Target, an ABM domain-containing protein from a eukaryote: MVYTLTVHLYANEDPESIPRIKAKLIEASRVYKQDKETVDWIVMQDVHDPRAFTIVERFEQESSQKYHLENPYWKTFDPYVVPLLGKPMDLRRHEELDISKEVKVPA

Starting nanobody (VHH): EVQLVESGGGLVQAGGSLRLSCAASGSISSDNFRGWYRQAPGKQRVVVASITSEGSTVYSNSVKGRFTISRDNAKNTVYLQMNSLKPEDTAVYYCWLLTPDGYWYWGQGTQVTVSS

This is the structural model for those sequences.
């Protein structure tokens, strides 16, 4: 079952924070998407609020996240990004729902 | 589960000093990232200082040169030495802990009030 994290980031009021977060997320996506058993590591900016960013991290299964956590890149990512935020990251963990079979939606 | 307990806040005159402490207890990874936010009335929280498990530090421009963050890993405690305090440093100060797998923990906050 694909294991998916959503992470919402919100830049602080420093005008330099938006471009710095954006650049760091682009770098992080290129690094992390290559980790073993990583399906994708997608980075996005809200189309209306440039301070709002979202990461979608998709792993082949829950145990696959260990390869992401073993990547030493996190030691440069968190210390760079966290000071640029106006509130804590909102991280949520999911199992992706299986859509391979038709279901009946209850009335 | 991790609990954070802050101490050391209070009222101080401008130019004075305070030392904040934040002890962490519970099941804690050795590779944790620690720091302090502050929140003035009606404002968003802003990072004041942060420190990695290896001791690398980052400071906001508004406190650089006046505040020093440090940690004692044996005690699972982070400190914020605040010198040359200004009225604009008046805020609730929150310590935080971020685990490598993305769990955030927050303290209760401690009030720092700097009078002119």
């Amino acid at each position: 079952m694909v294991y998916t994290l959503t992470v919402h980031l919100y830049a602080n009021e420093d005008p330099e924070s938006i471009p710095r977060i954006k650049a760091k997320l682009i770098e992080a996506s290129r690094v992390y998407k290559q980790d073993k058993e990583t399906v994708d590591w997608i980075v996005m900016q809200d189309v209306h609020d440039p301070r709002a960013f979202t990461i979608v991290e998709r792993f082949e299964q829950e145990s696959s996240q260990k390869y992401h956590l073993e990547n030493p890149y996190w030691k440069t990512f968190d210390p760079y990004v966290v000071p640029l935020l106006g509130k804590p990251m909102d991280l949520r963990r999911h199992e992706e729902l299986d859509i391979s079979k038709e279901v009946k939606v209850p009335a | 589960e991790v609990q954070l307990v802050e101490s050391g806040g209070g009222l101080v005159q401008a130019g004075g000093s305070l030392r904040l402490s934040c002890a962490a207890s519970g099941s804690i990874s050795s590779d944790n990232f620690r720091g302090w936010y502050r929140q003035a009335p009606g404002k968003q929280r802003v990072v004041v200082a942060s420190i990695t498990s290896e001791g690398s530090t980052v400071y906001s421009n508004s406190v650089k040169g006046r505040f020093t963050i440090s940690r004692d890993n044996a005690k699972n405690t982070v400190y914020l030495q605040m010198n040359s305090l200004k009225p604009e440093d008046t805020a609730v100060y929150y310590c935080w802990l971020l685990t490598p797998d993305g769990y955030w923990y927050w303290g209760q906050g401690t009030q720092v009030t700097v009078s002119s």

The site comprises helical target residues, including Leu69, Trp74, Asp78, Pro79, Val82 and Pro83, a loop carrying Pro88 and Met89, and a strand carrying Leu91 and Arg93. The nanobody meets it with all three CDRs and part of its framework. Numbering is sequential along each chain, not by an antibody scheme. All structures and binding effects here are computed, and none is an experimental finding.

Every mutation is in the binder. Each design is built on and compared with the reference, the best design so far, initially the starting nanobody.

## Design 1

For S50N, T52S, D101K and Y103F together, predicted binding deteriorates sharply. No reliable pose emerges. In the reference, binder Asp101 touches target Leu69 and forms a backbone hydrogen bond to Arg93, which binder Tyr103 also contacts. A lysine near that arginine could be repelled, but the CDR2 mutations may matter too.

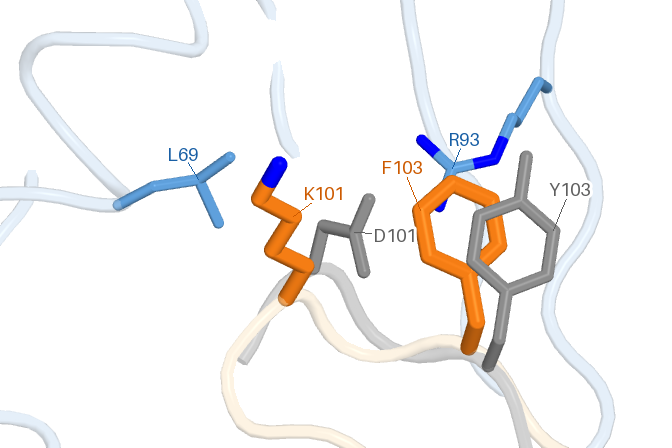
D101K and Y103F near target Leu69 and Arg93, with old side chains gray, new ones orange and target residues blue. In every panel, a dashed line is a polar contact in that particular model; the text counts only contacts that most of the models share.

## Design 2

The affinity of the F33Y, E54L, L98V, D101G variant probably sinks far below the reference. Its placement is uncertain. Leucine cannot keep binder Glu54's salt bridge to target Lys75, and glycine may loosen CDR3, though neither explanation is tested alone.

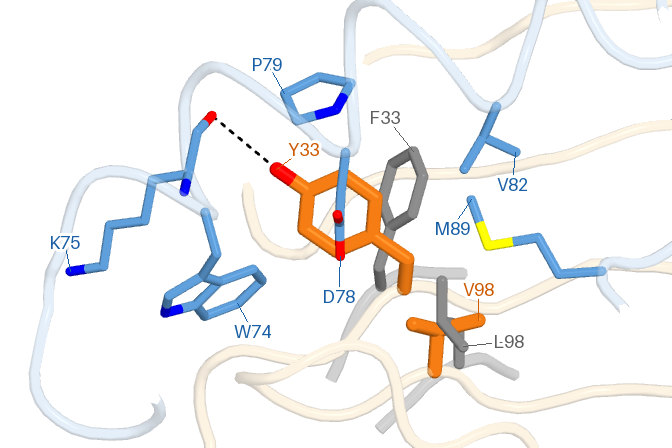
F33Y and L98V with target Trp74, Asp78, Pro79 and Val82.

## Design 3

The W96V, W104F variant is predicted to perform much worse than the reference. It has no dependable pose. Both binder tryptophans contact target Val82, and Trp104 also reaches Pro88 and Met89, so shrinking them together may leave this hydrophobic surface poorly covered.

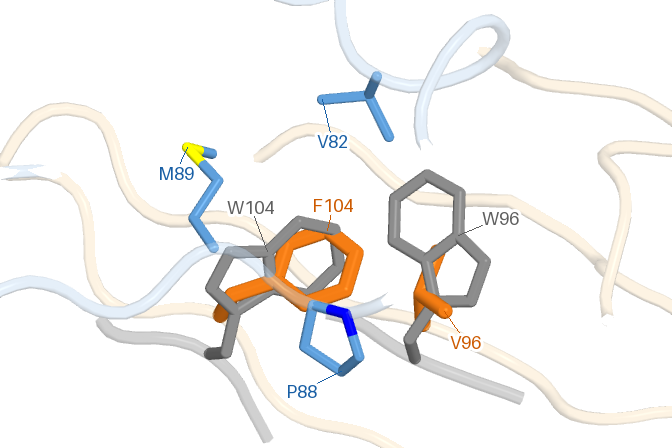
W104F and W96V with target Val82, Pro88 and Met89.

## Design 4

With F33K and V58I, modelled binding deteriorates greatly. The complex cannot be modelled with confidence. Binder Phe33 lies against target Asp78, Pro79 and Val82, and Val58 against Pro83. Isoleucine is a mild change, so burying lysine's charge on a largely nonpolar patch is the likelier problem.

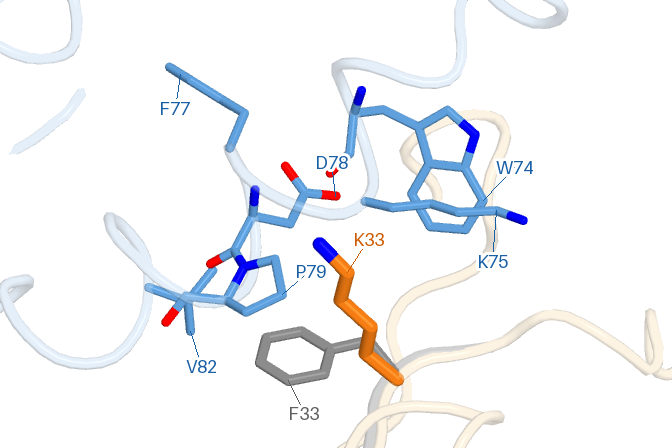
F33K, laid onto the reference pose, with target Asp78, Pro79 and Val82.

## Design 5

The P100K, G102H variant's affinity probably rises above the reference. Binder Lys100 keeps proline's contact with target Trp74, adds one with Leu69 and hydrogen-bonds to the Leu69 backbone. Gly102 only grazed the target, whereas His102 hydrogen-bonds to target Asp78 and rests against it and Leu91. These additions apparently outweigh the lost contact between binder Trp104 and target Met89. Both mutations are carried forward.

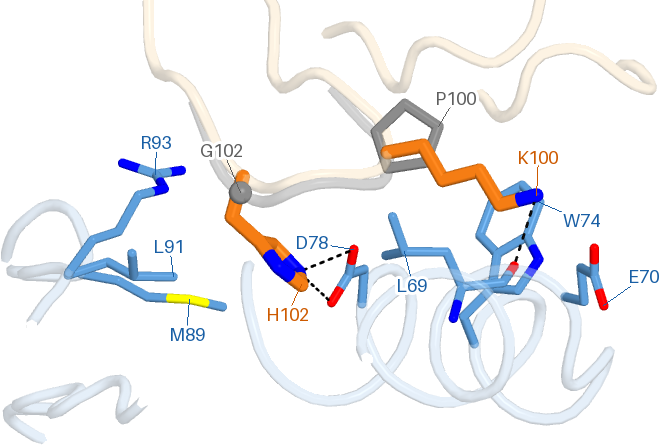
G102H and P100K with target Leu69, Trp74, Asp78 and Leu91.

## Design 6

In the model, the D101N, Y103P variant performs worse than the reference. Binder Asn101 retains the backbone hydrogen bond to target Arg93 but leaves Leu69, and Pro103 touches Leu91 instead of Arg93. Between them, binder His102 loses its contacts with target Asp78 and Leu91, suggesting that the loop is distorted, perhaps by the rigid proline.

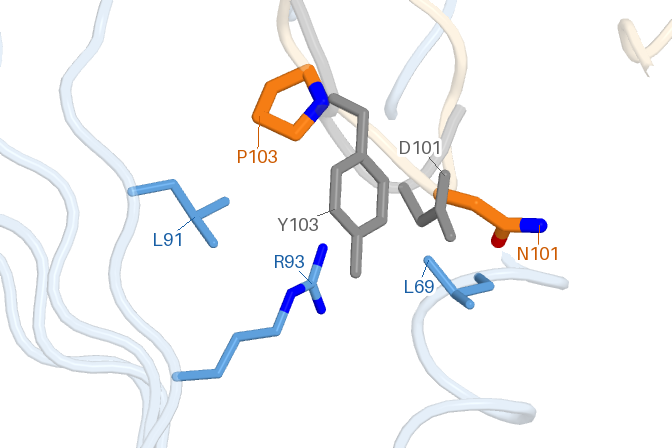
D101N and Y103P with target Leu69, Leu91 and Arg93.

## Design 7

For F33L and Y103F, predicted binding holds steady. Binder Leu33 covers target Asp78, Pro79 and Val82 as phenylalanine did, and Phe103 still meets Arg93. Binder Arg45 also gains contact with target Pro88. Neither the ring at 33 nor the hydroxyl at 103 seems essential, but the reference is unchanged.

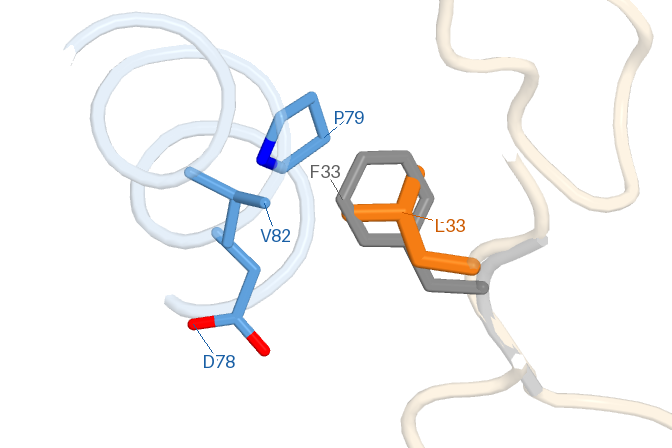
F33L with target Asp78, Pro79 and Val82.

## Design 8

The F33Y, L98R variant's affinity probably falls below the reference. Binder Tyr33 preserves the contacts of Phe33. Arg98 forms a salt bridge with target Asp78, which leucine only brushed, but binder His102 loses its hold on that aspartate. The two side chains may compete for it.

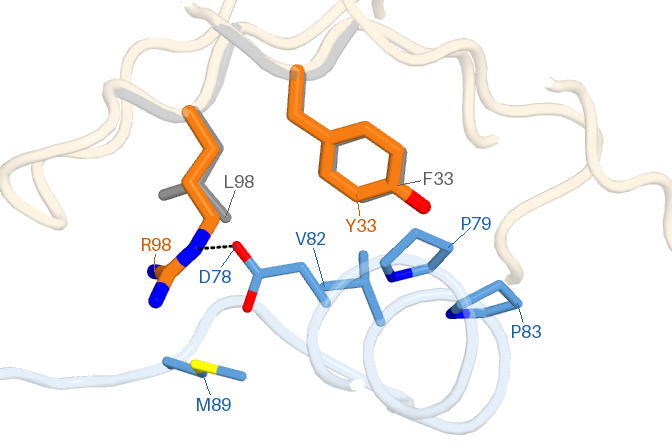
F33Y and L98R with target Asp78, Pro79 and Val82.

## Design 9

The T52P, W96F, L98K, Y103S variant is expected to bind less well than the reference. Binder Lys98 pairs with target Asp78, while binder His102 switches its hydrogen bond from Asp78 to target His68. Binder Phe96 still contacts target Val82, but Pro52 and Ser103 scarcely reach their target partners, Pro79 and Arg93. The salt bridge apparently fails to compensate.

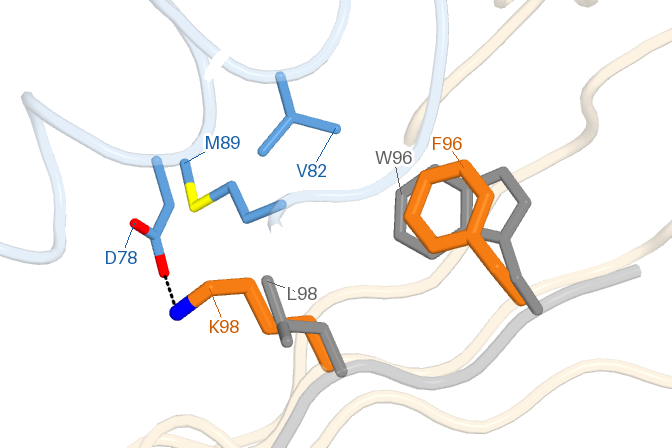
L98K and W96F with target Asp78, Val82 and Met89.

## Design 10

With T52D and D101I, predicted binding deteriorates markedly. No trustworthy pose is found. Binder Asp52 would place a charge where threonine meets the nonpolar ring of target Pro79, and branched Ile101 may strain CDR3. Either could be responsible.

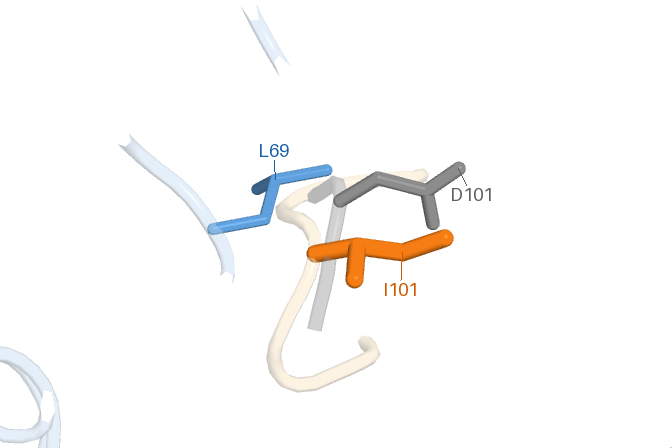
D101I with target Leu69.

## Design 11

The F33V, E54D variant's affinity probably drops well below the reference. Its binding position is unresolved. Valine may be too short to cover target Asp78, Pro79 and Val82 as binder Phe33 does. Aspartate shortens binder Glu54, which in this reference only skims target Lys75.

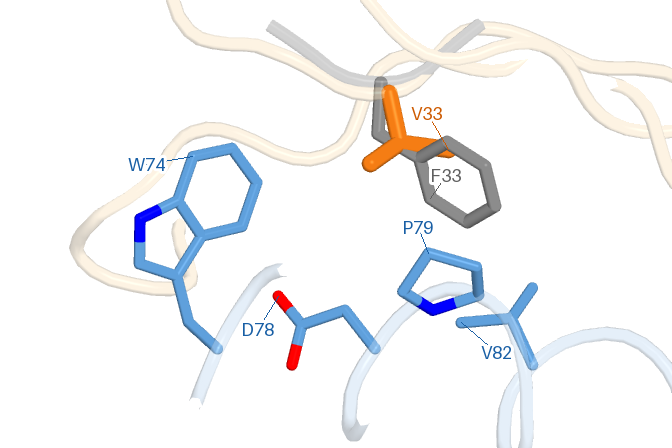
F33V with target Asp78, Pro79 and Val82.

## Design 12

The F33I, T99N, Y103R, W104L variant performs far worse than the reference in the prediction. It yields no credible pose. The mutations shrink two hydrophobic contact residues and replace binder Thr99, which has no steady target contact. They also put binder Arg103 where tyrosine met target Arg93, a possible source of repulsion.

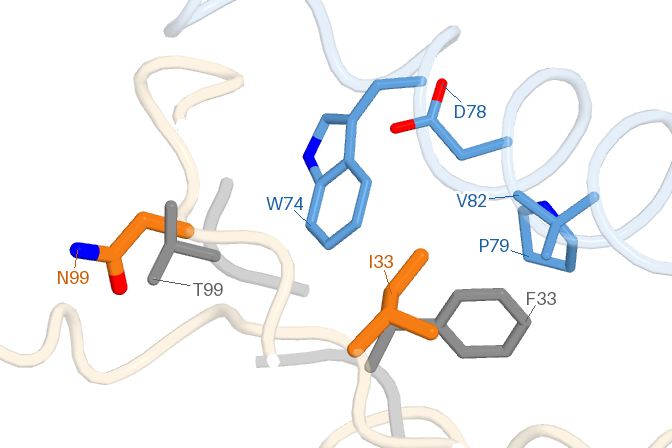
F33I and T99N with target Trp74, Asp78, Pro79 and Val82.

## Design 13

For S29P, T99S, K100P and H102K, computed binding deteriorates. Binder positions 29 and 99 still lack steady target contacts. Restoring Pro100 keeps the contact with target Trp74 but gives up Leu69 and its backbone hydrogen bond. Binder Lys102 touches target Leu91 and forms a salt bridge with Asp78, which does not appear to offset the losses.

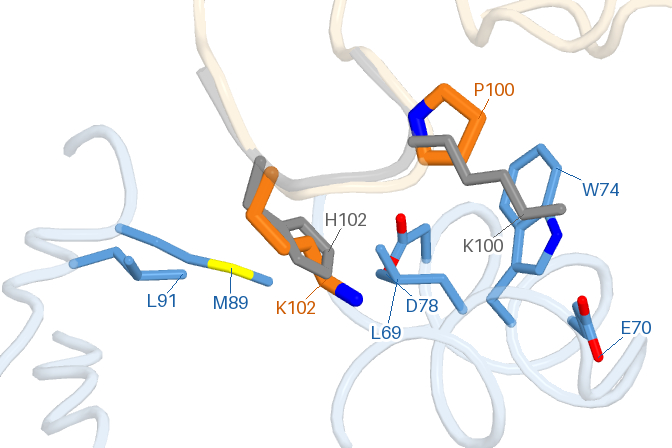
H102K and K100P with target Leu69, Trp74, Asp78 and Leu91.

## Design 14

The affinity of the F33I, V58A, T99Y, W104L variant probably rises far above the reference. The pose shifts. Binder Ile33 and Ala58 keep their predecessors' contacts, Tyr99 lightly touches target Trp74 and Asp78, and Leu104 meets Met89 rather than Val82 and Pro88. In the framework, binder Tyr37 and Arg45 now contact target Pro88, and Gln44 hydrogen-bonds to target Lys87 instead of Arg51. Binder His102 settles among target Glu57, Gln65 and His68.

The smaller residue at 104 may let the framework approach the target loop. However, Design 12 also contains F33I and W104L, so their effect seems to depend on the accompanying mutations. All four are carried forward.

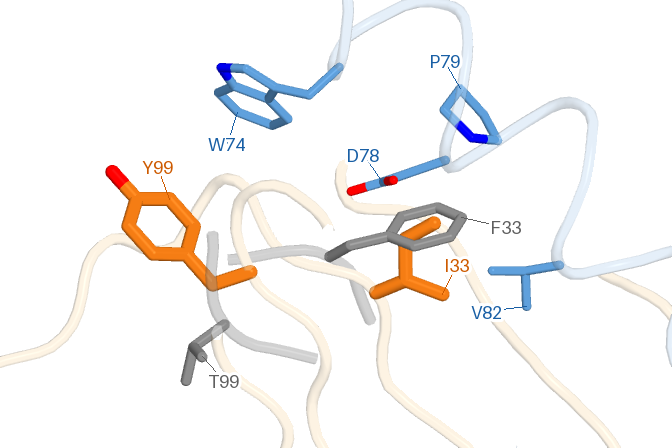
F33I and T99Y with target Trp74, Asp78, Pro79 and Val82.

## Design 15

The K100I, H102Q variant is predicted to perform much worse than the reference. Binder Ile100 still touches target Leu69 and Trp74, but its side chain cannot hydrogen-bond to the Leu69 backbone. Binder Gln102 keeps histidine's hydrogen bonds to target Glu57, Gln65 and His68, yet loses close packing with Leu5, Phe59 and Gln65. The lysine's amine, the histidine's ring or both therefore seem important.

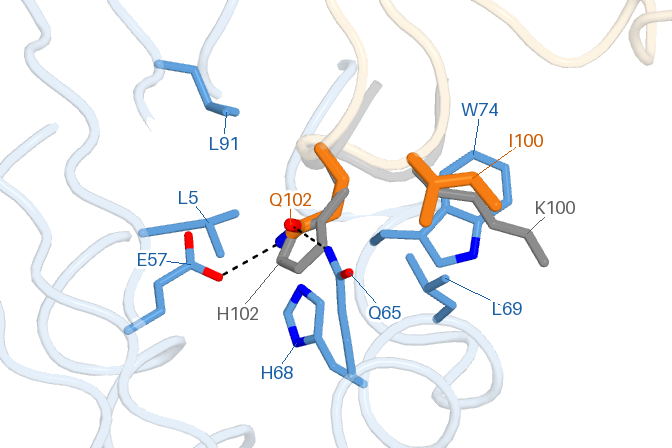
H102Q and K100I with target Leu5, Glu57, Gln65, His68, Leu69 and Trp74.

## Design 16

With T52L and D101S, predicted binding improves. Binder Leu52 keeps the contact with target Pro79 using a more hydrophobic side chain. In the shifted pose, binder Asp101 hydrogen-bonds to target Tyr32 and His68 but sits close to the like-charged Asp78. Ser101 gives up those two partners, keeps the backbone hydrogen bond to Asp78 and adds a side-chain one. Relief of repulsion is a plausible cause, although T52L may contribute. Both mutations are retained.

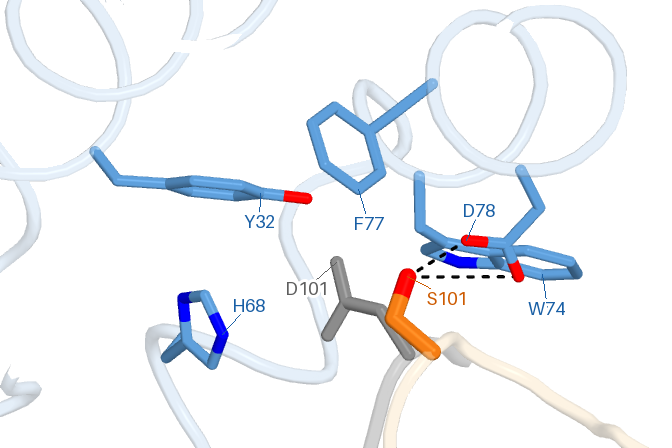
D101S with target Tyr32, His68 and Asp78.

## Final design and what the target favors

Design 16 is the best overall, with a confidently modelled interface and predicted binding far better than the start. It carries F33I, T52L, V58A, T99Y, P100K, D101S, G102H and W104L.

Final sequence: EVQLVESGGGLVQAGGSLRLSCAASGSISSDNIRGWYRQAPGKQRVVVASILSEGSTAYSNSVKGRFTISRDNAKNTVYLQMNSLKPEDTAVYYCWLLYKSHYLYWGQGTQVTVSS

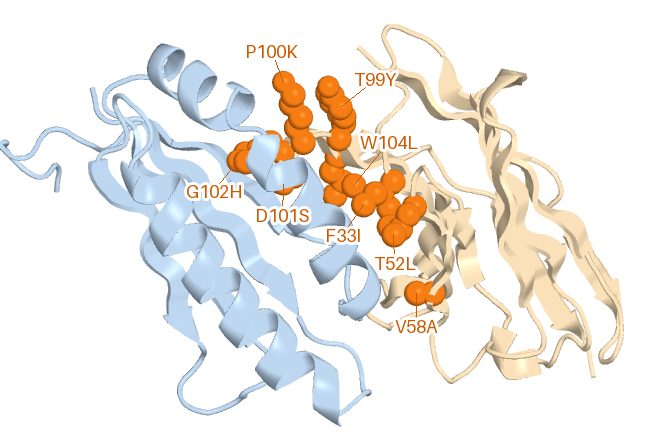
The whole final complex, with the target pale blue, the binder pale orange and side chains that differ from the start as orange spheres.

The predictions favor a CDR3 that combines hydrogen bonds with close packing. Binder Lys100 spans target Leu69 and Trp74 and reaches the Leu69 backbone. A small neutral donor, Ser101, suits target Asp78. Binder His102 hydrogen-bonds to target Glu57 and His68 while its ring meets Leu69 and Leu91.

Around this core, the models favor nonpolar surfaces: binder Ile33 and Trp96 on target Val82, Leu52 on Pro79, Ala58 on Pro83, Tyr99 on Trp74 and Leu104 on Met89. Framework residues 37, 44, 45 and 47 engage the target loop from Gly86 to Pro88.

Designs fare worse in the predictions when they put charge at binder positions 33 or 52, add a positive residue near target Arg93, or replace Lys100 and His102 together. Salt bridges to target Asp78 bring no net predicted gain in the original pose, where each comes at the expense of the His102 hydrogen bond to that residue. Because every design combines mutations, these preferences remain inferences.